Side-chain swaps in a minibinder against a nucleoside diphosphate kinase regulator

The binder covers a surface of helices, strands and loops on the nucleoside diphosphate kinase regulator from Alphaproteobacteria, where exposed hydrophobic side chains lie among charged ones. The target sequence may represent just one domain, and the binder is a helical protein of 77 residues. All structures and effects described here are unverified computational predictions, not measurements.

Target: MSEKGRVRKMKEYSKKPRKPSIVIGKTDQERLNNLALVAAERFPEISDGLLLELERARVVADVSVPRNVVRMGSTVEYETDTGDARRVTLVFPRDADISEGKISILTPIGTALLGLAAGQAMNWAARDGRQHKLTVLTVS

Starting binder: QPVRDVKEIYEEMARRFPRPVAAMRRYLRAKLGLDPNVTREEFREAREEFMREFRKAAKEMTPEQRELVYDQLPHHF

The two are predicted to dock like this:
């Protein structure tokens, strides 16, 4: 994926993730790795994807995670390819509550957001096979 | 375009589609393990009720509301 935010389509046959390797804090890496292992029976596809992300991630001290990078607990404003902009807070499943804007990491959008930086875009396949794009606007 | 908090979308959806939204909340809590005393039968009933209610309401939901629902489901119904 281009660091300049340019969206590039891969061949439909590609299985490689479009998301670049992320930077993650040590605490989040440990907690998310344990979560993915525990959740594997209920959420096999999301858990596998999360484990692959964690495996290729650059793990740093918690204080070294840049402030503009999405981490657990971040409030994220992002834009979709229709131009709609949304705000969510990324949480562990126990804290999920959509009525408070808190979405679980164990959701497609939650997994997609983790580790993205402000200004960064990502493509992902929807359930119907269509490509969707999201762009992170702000992280706080 | 102004940024919309997903809780605002949820509140609008809950007002217009109270039964589908209540069914969704019940199902998602059970699937996420937030209701540990839910039996297997109760979980199946919650899933079936949600699928039934969502199917009835989906055409009347805005695209934004449908996307909110899909974004919350781990991989599919």
């Amino acid at each position: 994926m281009s660091e300049k935010g340019r969206v590039r389509k891969m061949k439909e046959y590609s299985k490689k993730p479009r998301k670049p390797s992320i930077v993650i804090g040590k605490t989040d890496q440990e907690r998310l790795n344990n979560l993915a292992l525990v959740a594997a029976e209920r959420f096999p596809e999301i858990s596998d994807g999360l484990l692959l992300e964690l495996e290729r991630a650059r793990v740093v001290a918690d204080v070294s995670v840049p402030r503009n990078v999405v981490r657990m607990g971040s409030t994220v404003e992002y834009e979709t390819d229709t131009g709609d902009a949304r705000r969510v807070t990324l949480v562990f499943p126990r804290d999920a509550d959509i009525s408070e804007g808190k979405i679980s990491i164990l959701t497609p959008i939650g997994t997609a957001l983790l580790g993205l930086a402000a200004g960064q875009a990502m493509n992902w396949a929807a359930r119907d096979g269509r490509q969707h794009k999201l762009t992170v606007l702000t992280v706080s | 375009q102004p940024v919309r908090d997903v809780k605002e979308i949820y509140e609008e959806m809950a007002r217009r589609f109270p039964r589908p939204v209540a069914a969704m909340r019940r199902y998602l809590r059970a699937k996420l393990g937030l209701d540990p005393n839910v039996t297997r039968e109760e979980f199946r009933e919650a899933r079936e009720e949600f699928m039934r209610e969502f199917r009835k309401a989906a055409k009347e939901m805005t695209p934004e509301q449908r996307e909110l629902v899909y974004d919350q489901l781990p991989h599919h119904f």

Initially, the binder's N-terminus pairs with the target strand from A85 to R87, helices 1 and 4 flank target I98, helix 2 meets target F43, and the tail reaches target R127. Each mutant is compared with the parent sequence, the best design up to that point. Residues belong to the binder unless marked as the target's.

The first mutant, D71Q, replaces a helix 4 aspartate resting against target I109. With D71Q in place, the target is predicted to be engaged about as well as by the parent sequence, which is retained. Q71 hydrogen-bonds to target Y78 instead, and R40 and E64 form salt bridges elsewhere, apparently without net benefit.

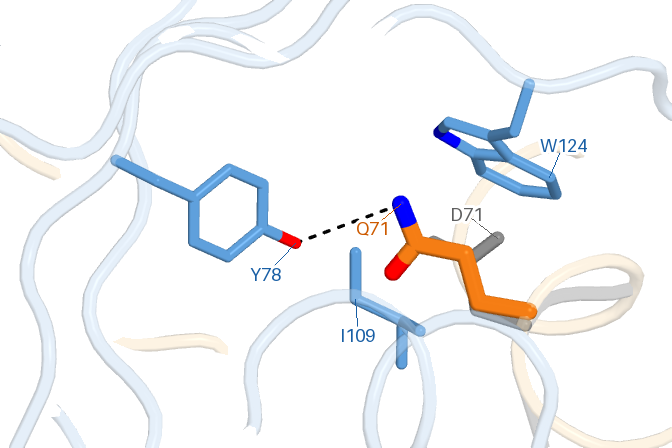
D71Q near target Y78, I109 and W124, with the old side chain gray, the new one orange and target residues blue. The close-ups each come from a single predicted structure, whose polar contacts are dashed; the discussion ignores those that don't recur across predictions.

E67R reverses the charge of a helix 4 residue that only grazes target R86. In the model, it renders the binder far stickier toward the target, and it joins the parent sequence. R67 lies against target T82 and D84 and forms a salt bridge with the latter. A long, positive side chain probably suits this acidic spot, which the glutamate would repel.

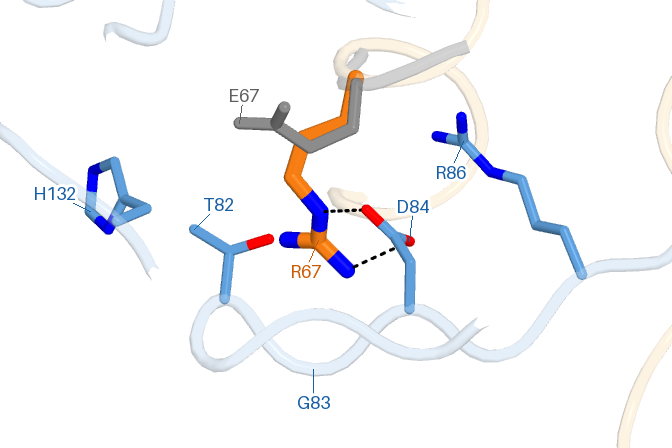
E67R with target T82, D84 and R86.

P63R replaces a helix 4 proline that has no lasting contact with the target. The swap is predicted to reduce binding sharply and is discarded. R63 also forms a salt bridge with target D84, but R67 stops packing against that residue and V6 loses target I98. The two arginines may compete for one partner.

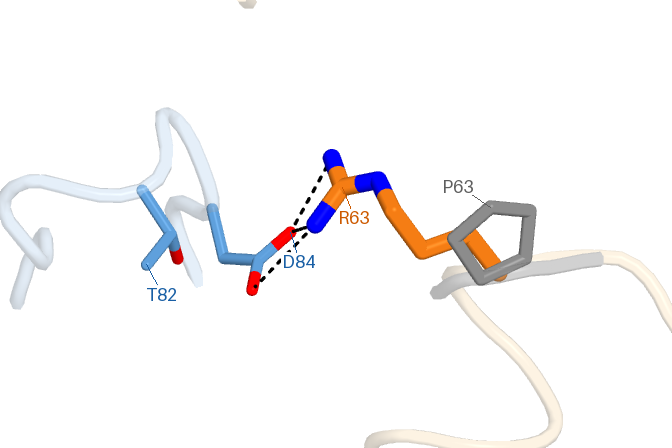
P63R with target T82 and D84.

Y10P and D71E come together. Y10, in helix 1, rests on target I98 and S99, while D71 now forms a salt bridge with target R86, close to the like-charged target D84. Given these swaps, the binder is expected to bind far worse, so neither is kept. No reliable binding arrangement emerges. Proline removes the ring and could disrupt the helix, although the glutamate may share the blame.

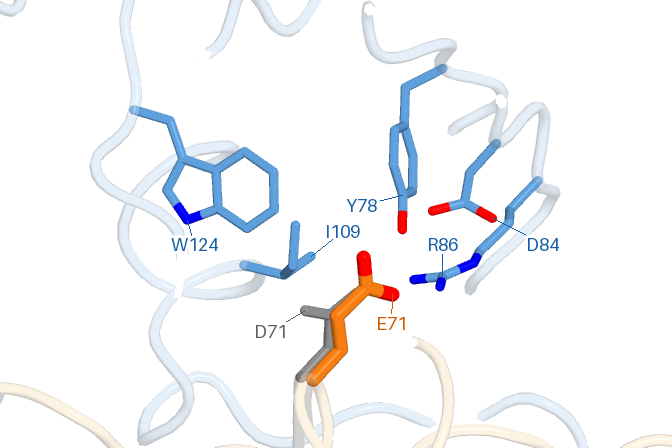
D71E, overlaid on the parent pose, with target D84, R86 and I109.

K31A and H75Y alter helix 2 and the tail. K31 hydrogen-bonds with target R42 and touches target F43, and the H75 backbone bonds to target R127. This form of the binder is predicted to grip about as tightly, leaving the parent sequence unchanged. A31 keeps only the contact with target F43, while Y75 settles against target P108 and W124. New ring packing may offset the lost hydrogen bonds.

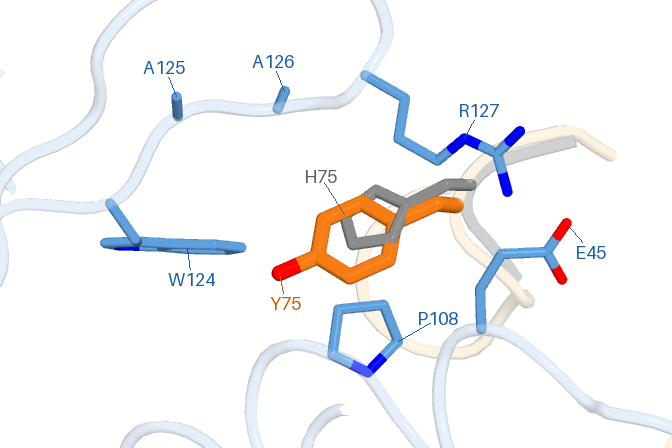
H75Y with target P108, W124 and R127.

L28Y changes a helix 2 residue with no persistent target contact, and P74I replaces a tail proline whose backbone bonds to target R127. With both in place, the modelled engagement is worse, and they are dropped. The binder shifts: Y28 meets target R127, I74 scarcely reaches it, and K31 comes near its positive charge. Either added bulk or a looser tail could be responsible.

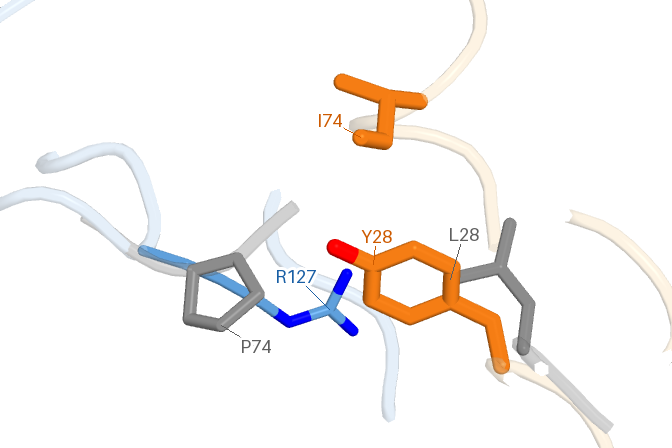
P74I and L28Y near target R127, with the old binder overlaid on the new pose.

L68V shortens a helix 4 side chain that sits against target I98. It renders the binder less sticky in the prediction, so leucine stays. V68 only brushes target R86 and I98, and V6 loses its packing against target R86. Valine is probably too short to cover the hydrophobic isoleucine.

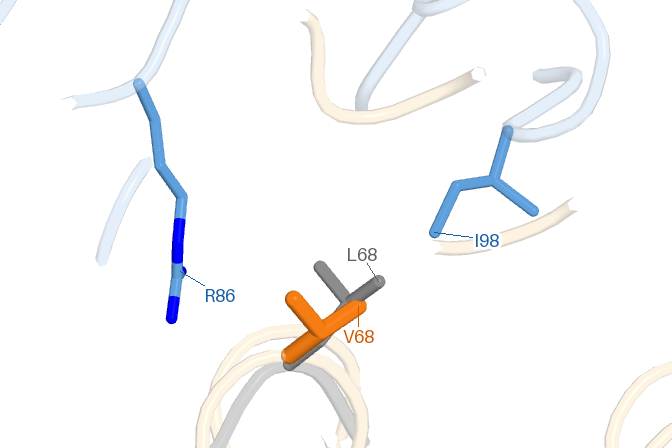
L68V with target R86 and I98.

The next mutant combines Q1D, D71S, L73M and H76G. Q1 lightly touches target A85, and L73 target P108 and R127. D71 contacts target R86 and I109, and H76 hydrogen-bonds to target E45. The computed effect is a large drop in binding, and the set is rejected. The model cannot place the binder with confidence. Serine and glycine would shed side-chain interactions, but no single cause can be isolated.

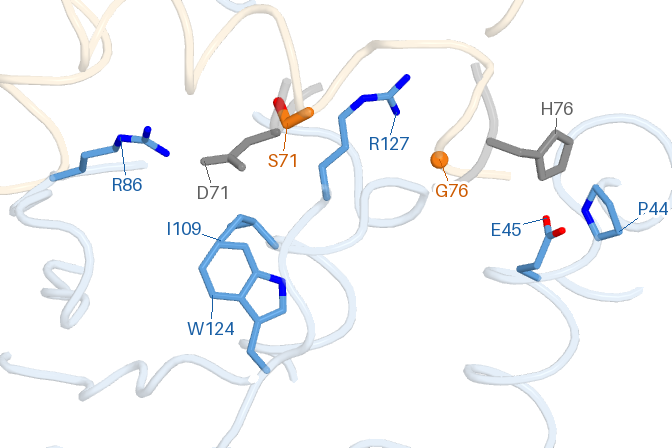
D71S and H76G, overlaid on the parent pose, with target E45, R86 and I109.

R25I replaces a helix 2 arginine salt-bridged to target D97, and L68K replaces the leucine on target I98. If the binder is given both, it is predicted to bind far worse, and the parent sequence stands. No dependable pose is found. Plausibly, each swap mismatches its partner, putting a hydrocarbon by an acid and a charge by a hydrocarbon.

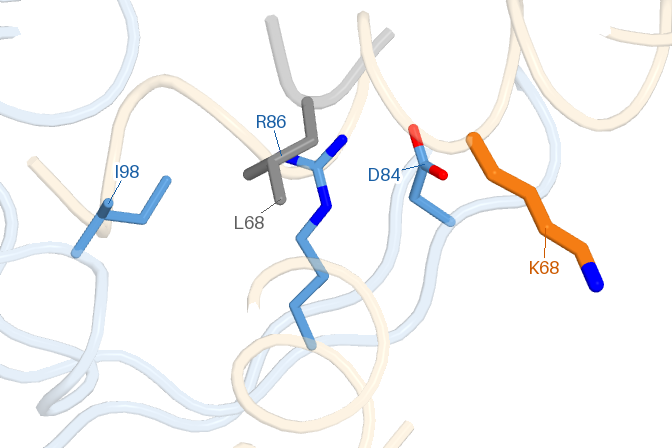
L68K, overlaid on the parent pose, with target D84, R86 and I98.

A30Q and Y70D change a helix 2 alanine, whose backbone bonds to target R42, and a helix 4 tyrosine lying against target R127. This form is expected to grip far less tightly and is set aside. Its placement is uncertain. Losing the aromatic ring may cost more than an acid near arginine can return, though the effect of A30Q is unresolved.

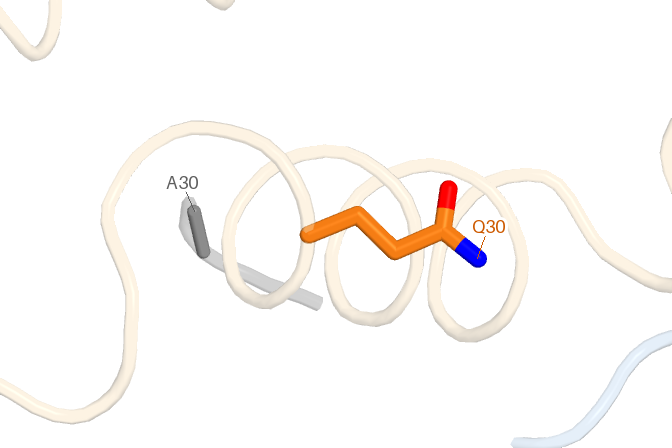
A30Q, overlaid on the parent pose, with no target residue near enough to draw.

K31A and H75Y return with L73V and H76N. In the parent sequence, K31 contacts target R42 and F43, while the three tail residues lie along target E45, P108 and R127. With all four swaps in place, predicted engagement is worse, and none is adopted. N76 touches target R127, but Y75 finds no stable partner and R67 loses its salt bridge to target D84. Since K31A with H75Y is roughly neutral, the added tail swaps probably tip the balance.

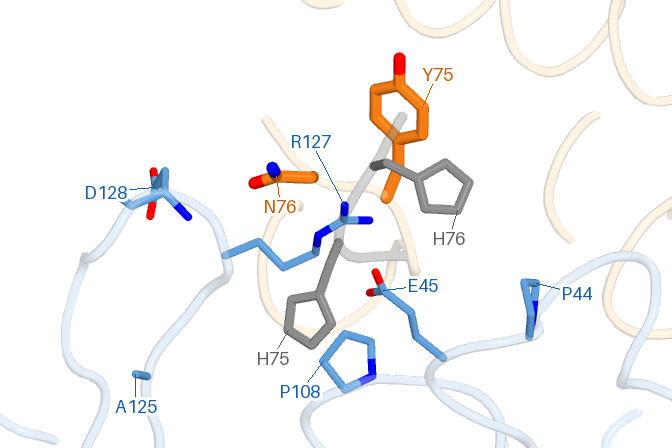
H75Y and H76N with target E45, P108 and R127.

Another mutant carries L32A, L34Y, R67K and P74S. L32 nestles against target F43, P93 and S104, L34 meets target R94, R67 pairs with target D84, and the P74 backbone bonds to target R127. In the model, these swaps make the binder far less sticky, and they are discarded. No trustworthy pose results. Alanine would remove much of a hydrophobic contact, but any of the four could contribute.

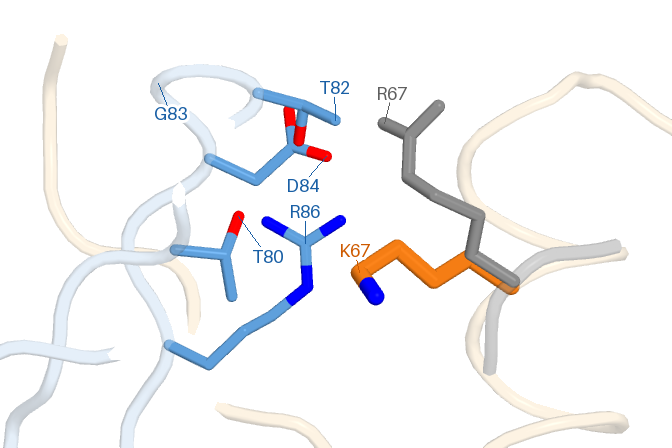
R67K with target T82, D84 and R86.

K31R, L34F, E64Q and F77Y are tested together. K31 contacts target R42 and F43, L34 touches target R94, E64 sits near the like-charged target D84, and F77 rests on target R127. Their predicted effect is to reduce binding greatly, so the parent sequence remains. F34 reaches target L35, A39, P93 and L106, and Q64 contacts target R86. However, the hydrogen bonds from positions 31 and 74 disappear and Y77 hardly meets target R127, losses that may outweigh the new packing.

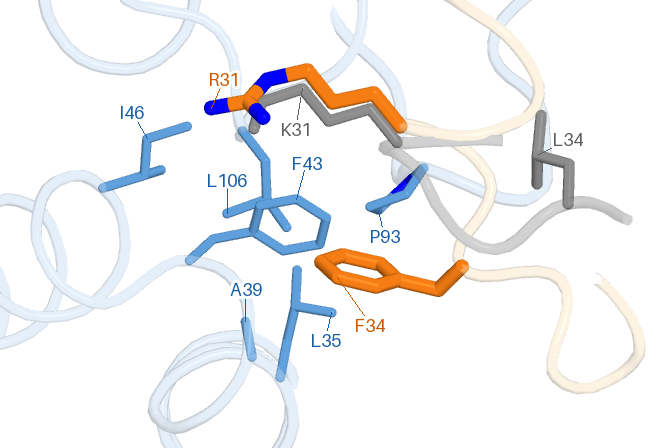
L34F and K31R with target L35, A39, F43, P93 and L106, with the old binder overlaid on the new pose.

P2L and V6E alter the N-terminal region. P2 skims target A85, whereas V6 fits among target R86, V88, I98 and G101 and pairs its backbone with target R87. Given these swaps, the binder is expected to bind far worse, and both are rejected. The modelled pose is unreliable. Forcing a carboxylate into a largely hydrophobic niche is the likelier cause.

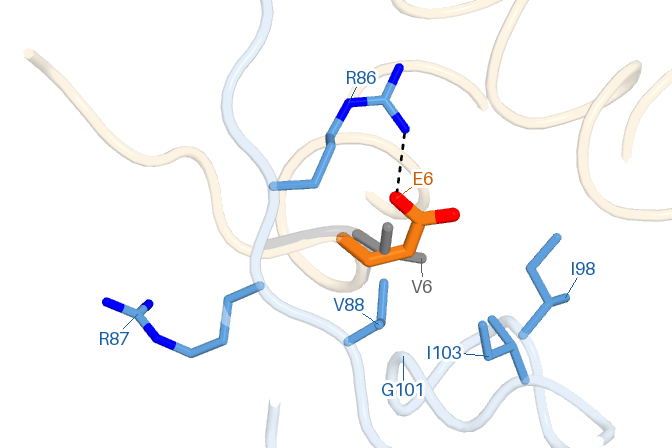
V6E with target R86, V88, I98 and G101.

V3K, K7Q, K31I and E64D span the interface. V3 lies against target E77 and A85 to R87, K7 against target E100, K31 against target R42 and F43, and E64 near target D84. This form is predicted to grip far less tightly and is not retained. It has no well-defined pose. Lysine beside two target arginines may be repelled, although the other swaps confound that reading.

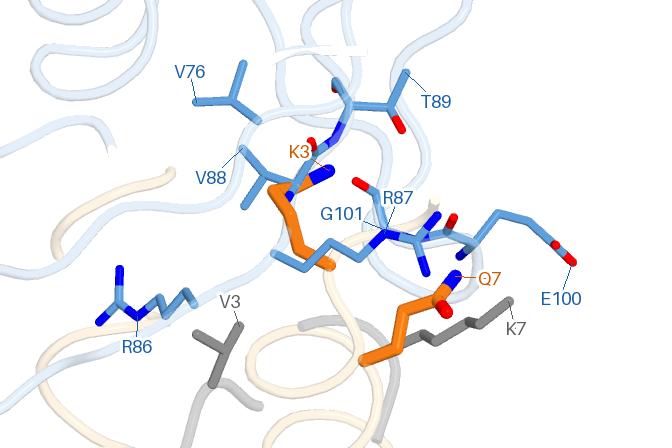
V3K and K7Q, overlaid on the parent pose, with target R86, R87 and E100.

D71T alone replaces the aspartate that pairs with target R86 and touches target I109. With it in place, the target is predicted to be engaged far worse, so aspartate stays. T71 still touches target I109 but lacks the salt bridge, and K31 and P74 lose hydrogen bonds. Neutral glutamine is tolerated before R67 arrives, so the charge may matter only in this parent, or branched threonine may simply fit the helix poorly.

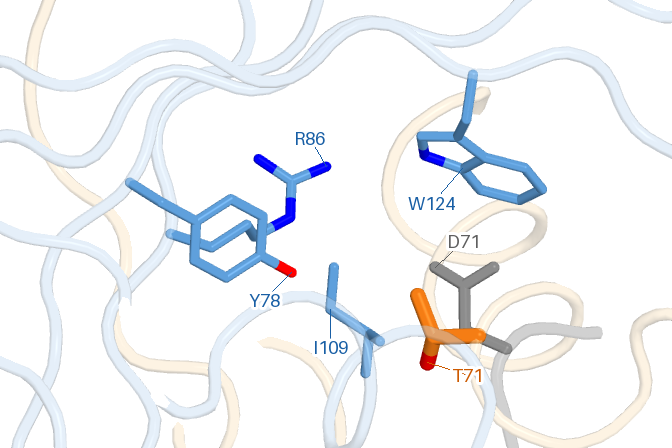
D71T with target Y78, R86 and I109.

Y10Q and F77Y change the rings resting on target I98 and S99 and on target R127, respectively. They render the modelled binder far less sticky and are dropped. No convincing pose is obtained. As with Y10P, losing the ring may uncover target I98, but F77Y also appears in another poor mutant.

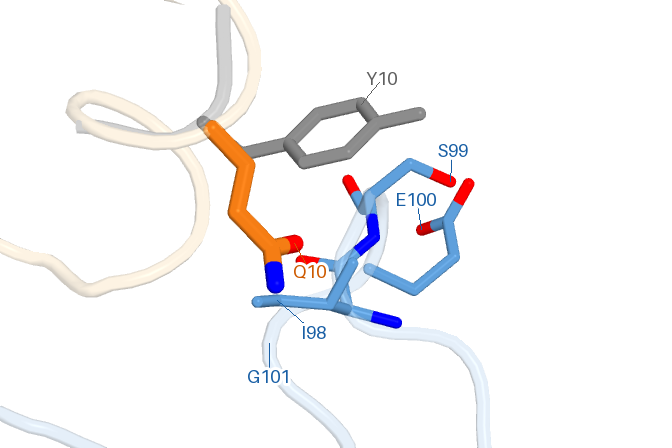
Y10Q, overlaid on the parent pose, with target I98, S99 and E100.

H75Y and H76N are now paired without other swaps. The H75 backbone bonds to target R127, and H76 bonds to target E45. Together they are predicted to boost binding, and both enter the parent sequence. Y75 keeps the backbone bond, lies against target E45, I46 and P108, and hydrogen-bonds to the backbone of target A125, while N76 makes only light contact. The smaller neighbor may let tyrosine settle in. The weaker earlier result with this pair points to K31A, L73V or both.

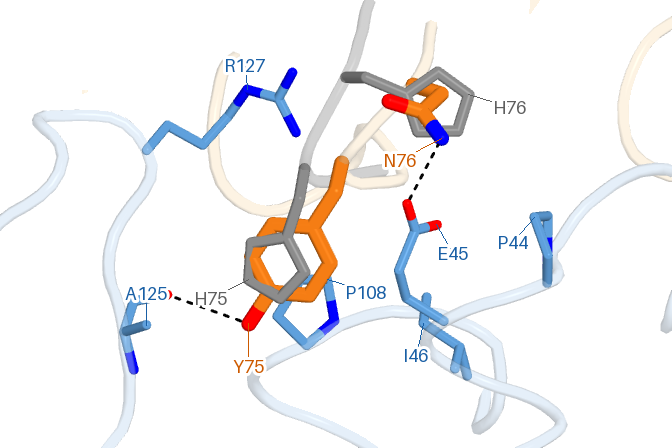
H75Y and H76N with target E45, I46, P108, A125 and R127.

G33N, F43L, R44E and L68F span helices 2 to 4. G33 and the binder's F43 only graze target R42, R44 has no regular contact, and L68 rests on target I98. Given these swaps, the binder is expected to bind better, and all four are kept. N33 meets target P93 and R94, F68 covers target I98, and L43 and E44 remain peripheral. R25 adds contacts with target I98 and S99, and R29 with target D97. Fuller coverage of this patch may explain the gain, but no swap can be credited individually.

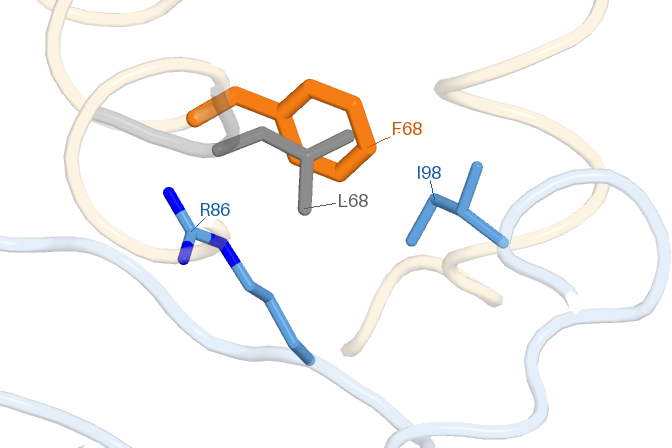
L68F with target R86 and I98.

This mutant is the best design overall, with a confidently modelled interface and far stronger predicted binding than the start. It carries G33N, F43L, R44E, E67R, L68F, H75Y and H76N.

Final binder: QPVRDVKEIYEEMARRFPRPVAAMRRYLRAKLNLDPNVTREELEEAREEFMREFRKAAKEMTPEQRRFVYDQLPYNF

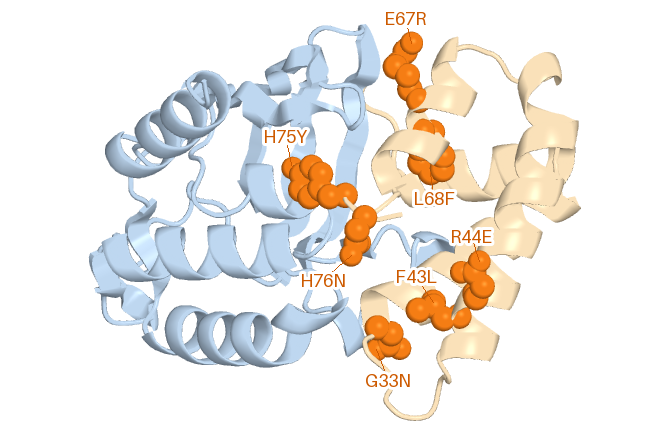
The final complex, with the target pale blue, the binder pale orange and side chains that differ from the start as orange spheres.

The predictions favor hydrophobic cover around target I98, supplied by V6, Y10 and a large side chain at position 68, with V3 and the neighboring backbone laid along the target strand. They also favor matched charges: R67 at target D84, which is the clearest single gain, D71 at target R86, and R25 and R29 at target D97. In the best design, K31, L32 and L34 meet target F43, N33 meets target P93 and R94, and Y75, beside a small polar N76, lies against target I46 and P108.

Single swaps argue against arginine at position 63 alongside R67, valine at 68 and threonine at 71. With less certainty, because the evidence comes from combined swaps, the predictions also disfavor charges at positions 3, 6 and 68, loss of the rings at 10 and 70, and replacement of P74.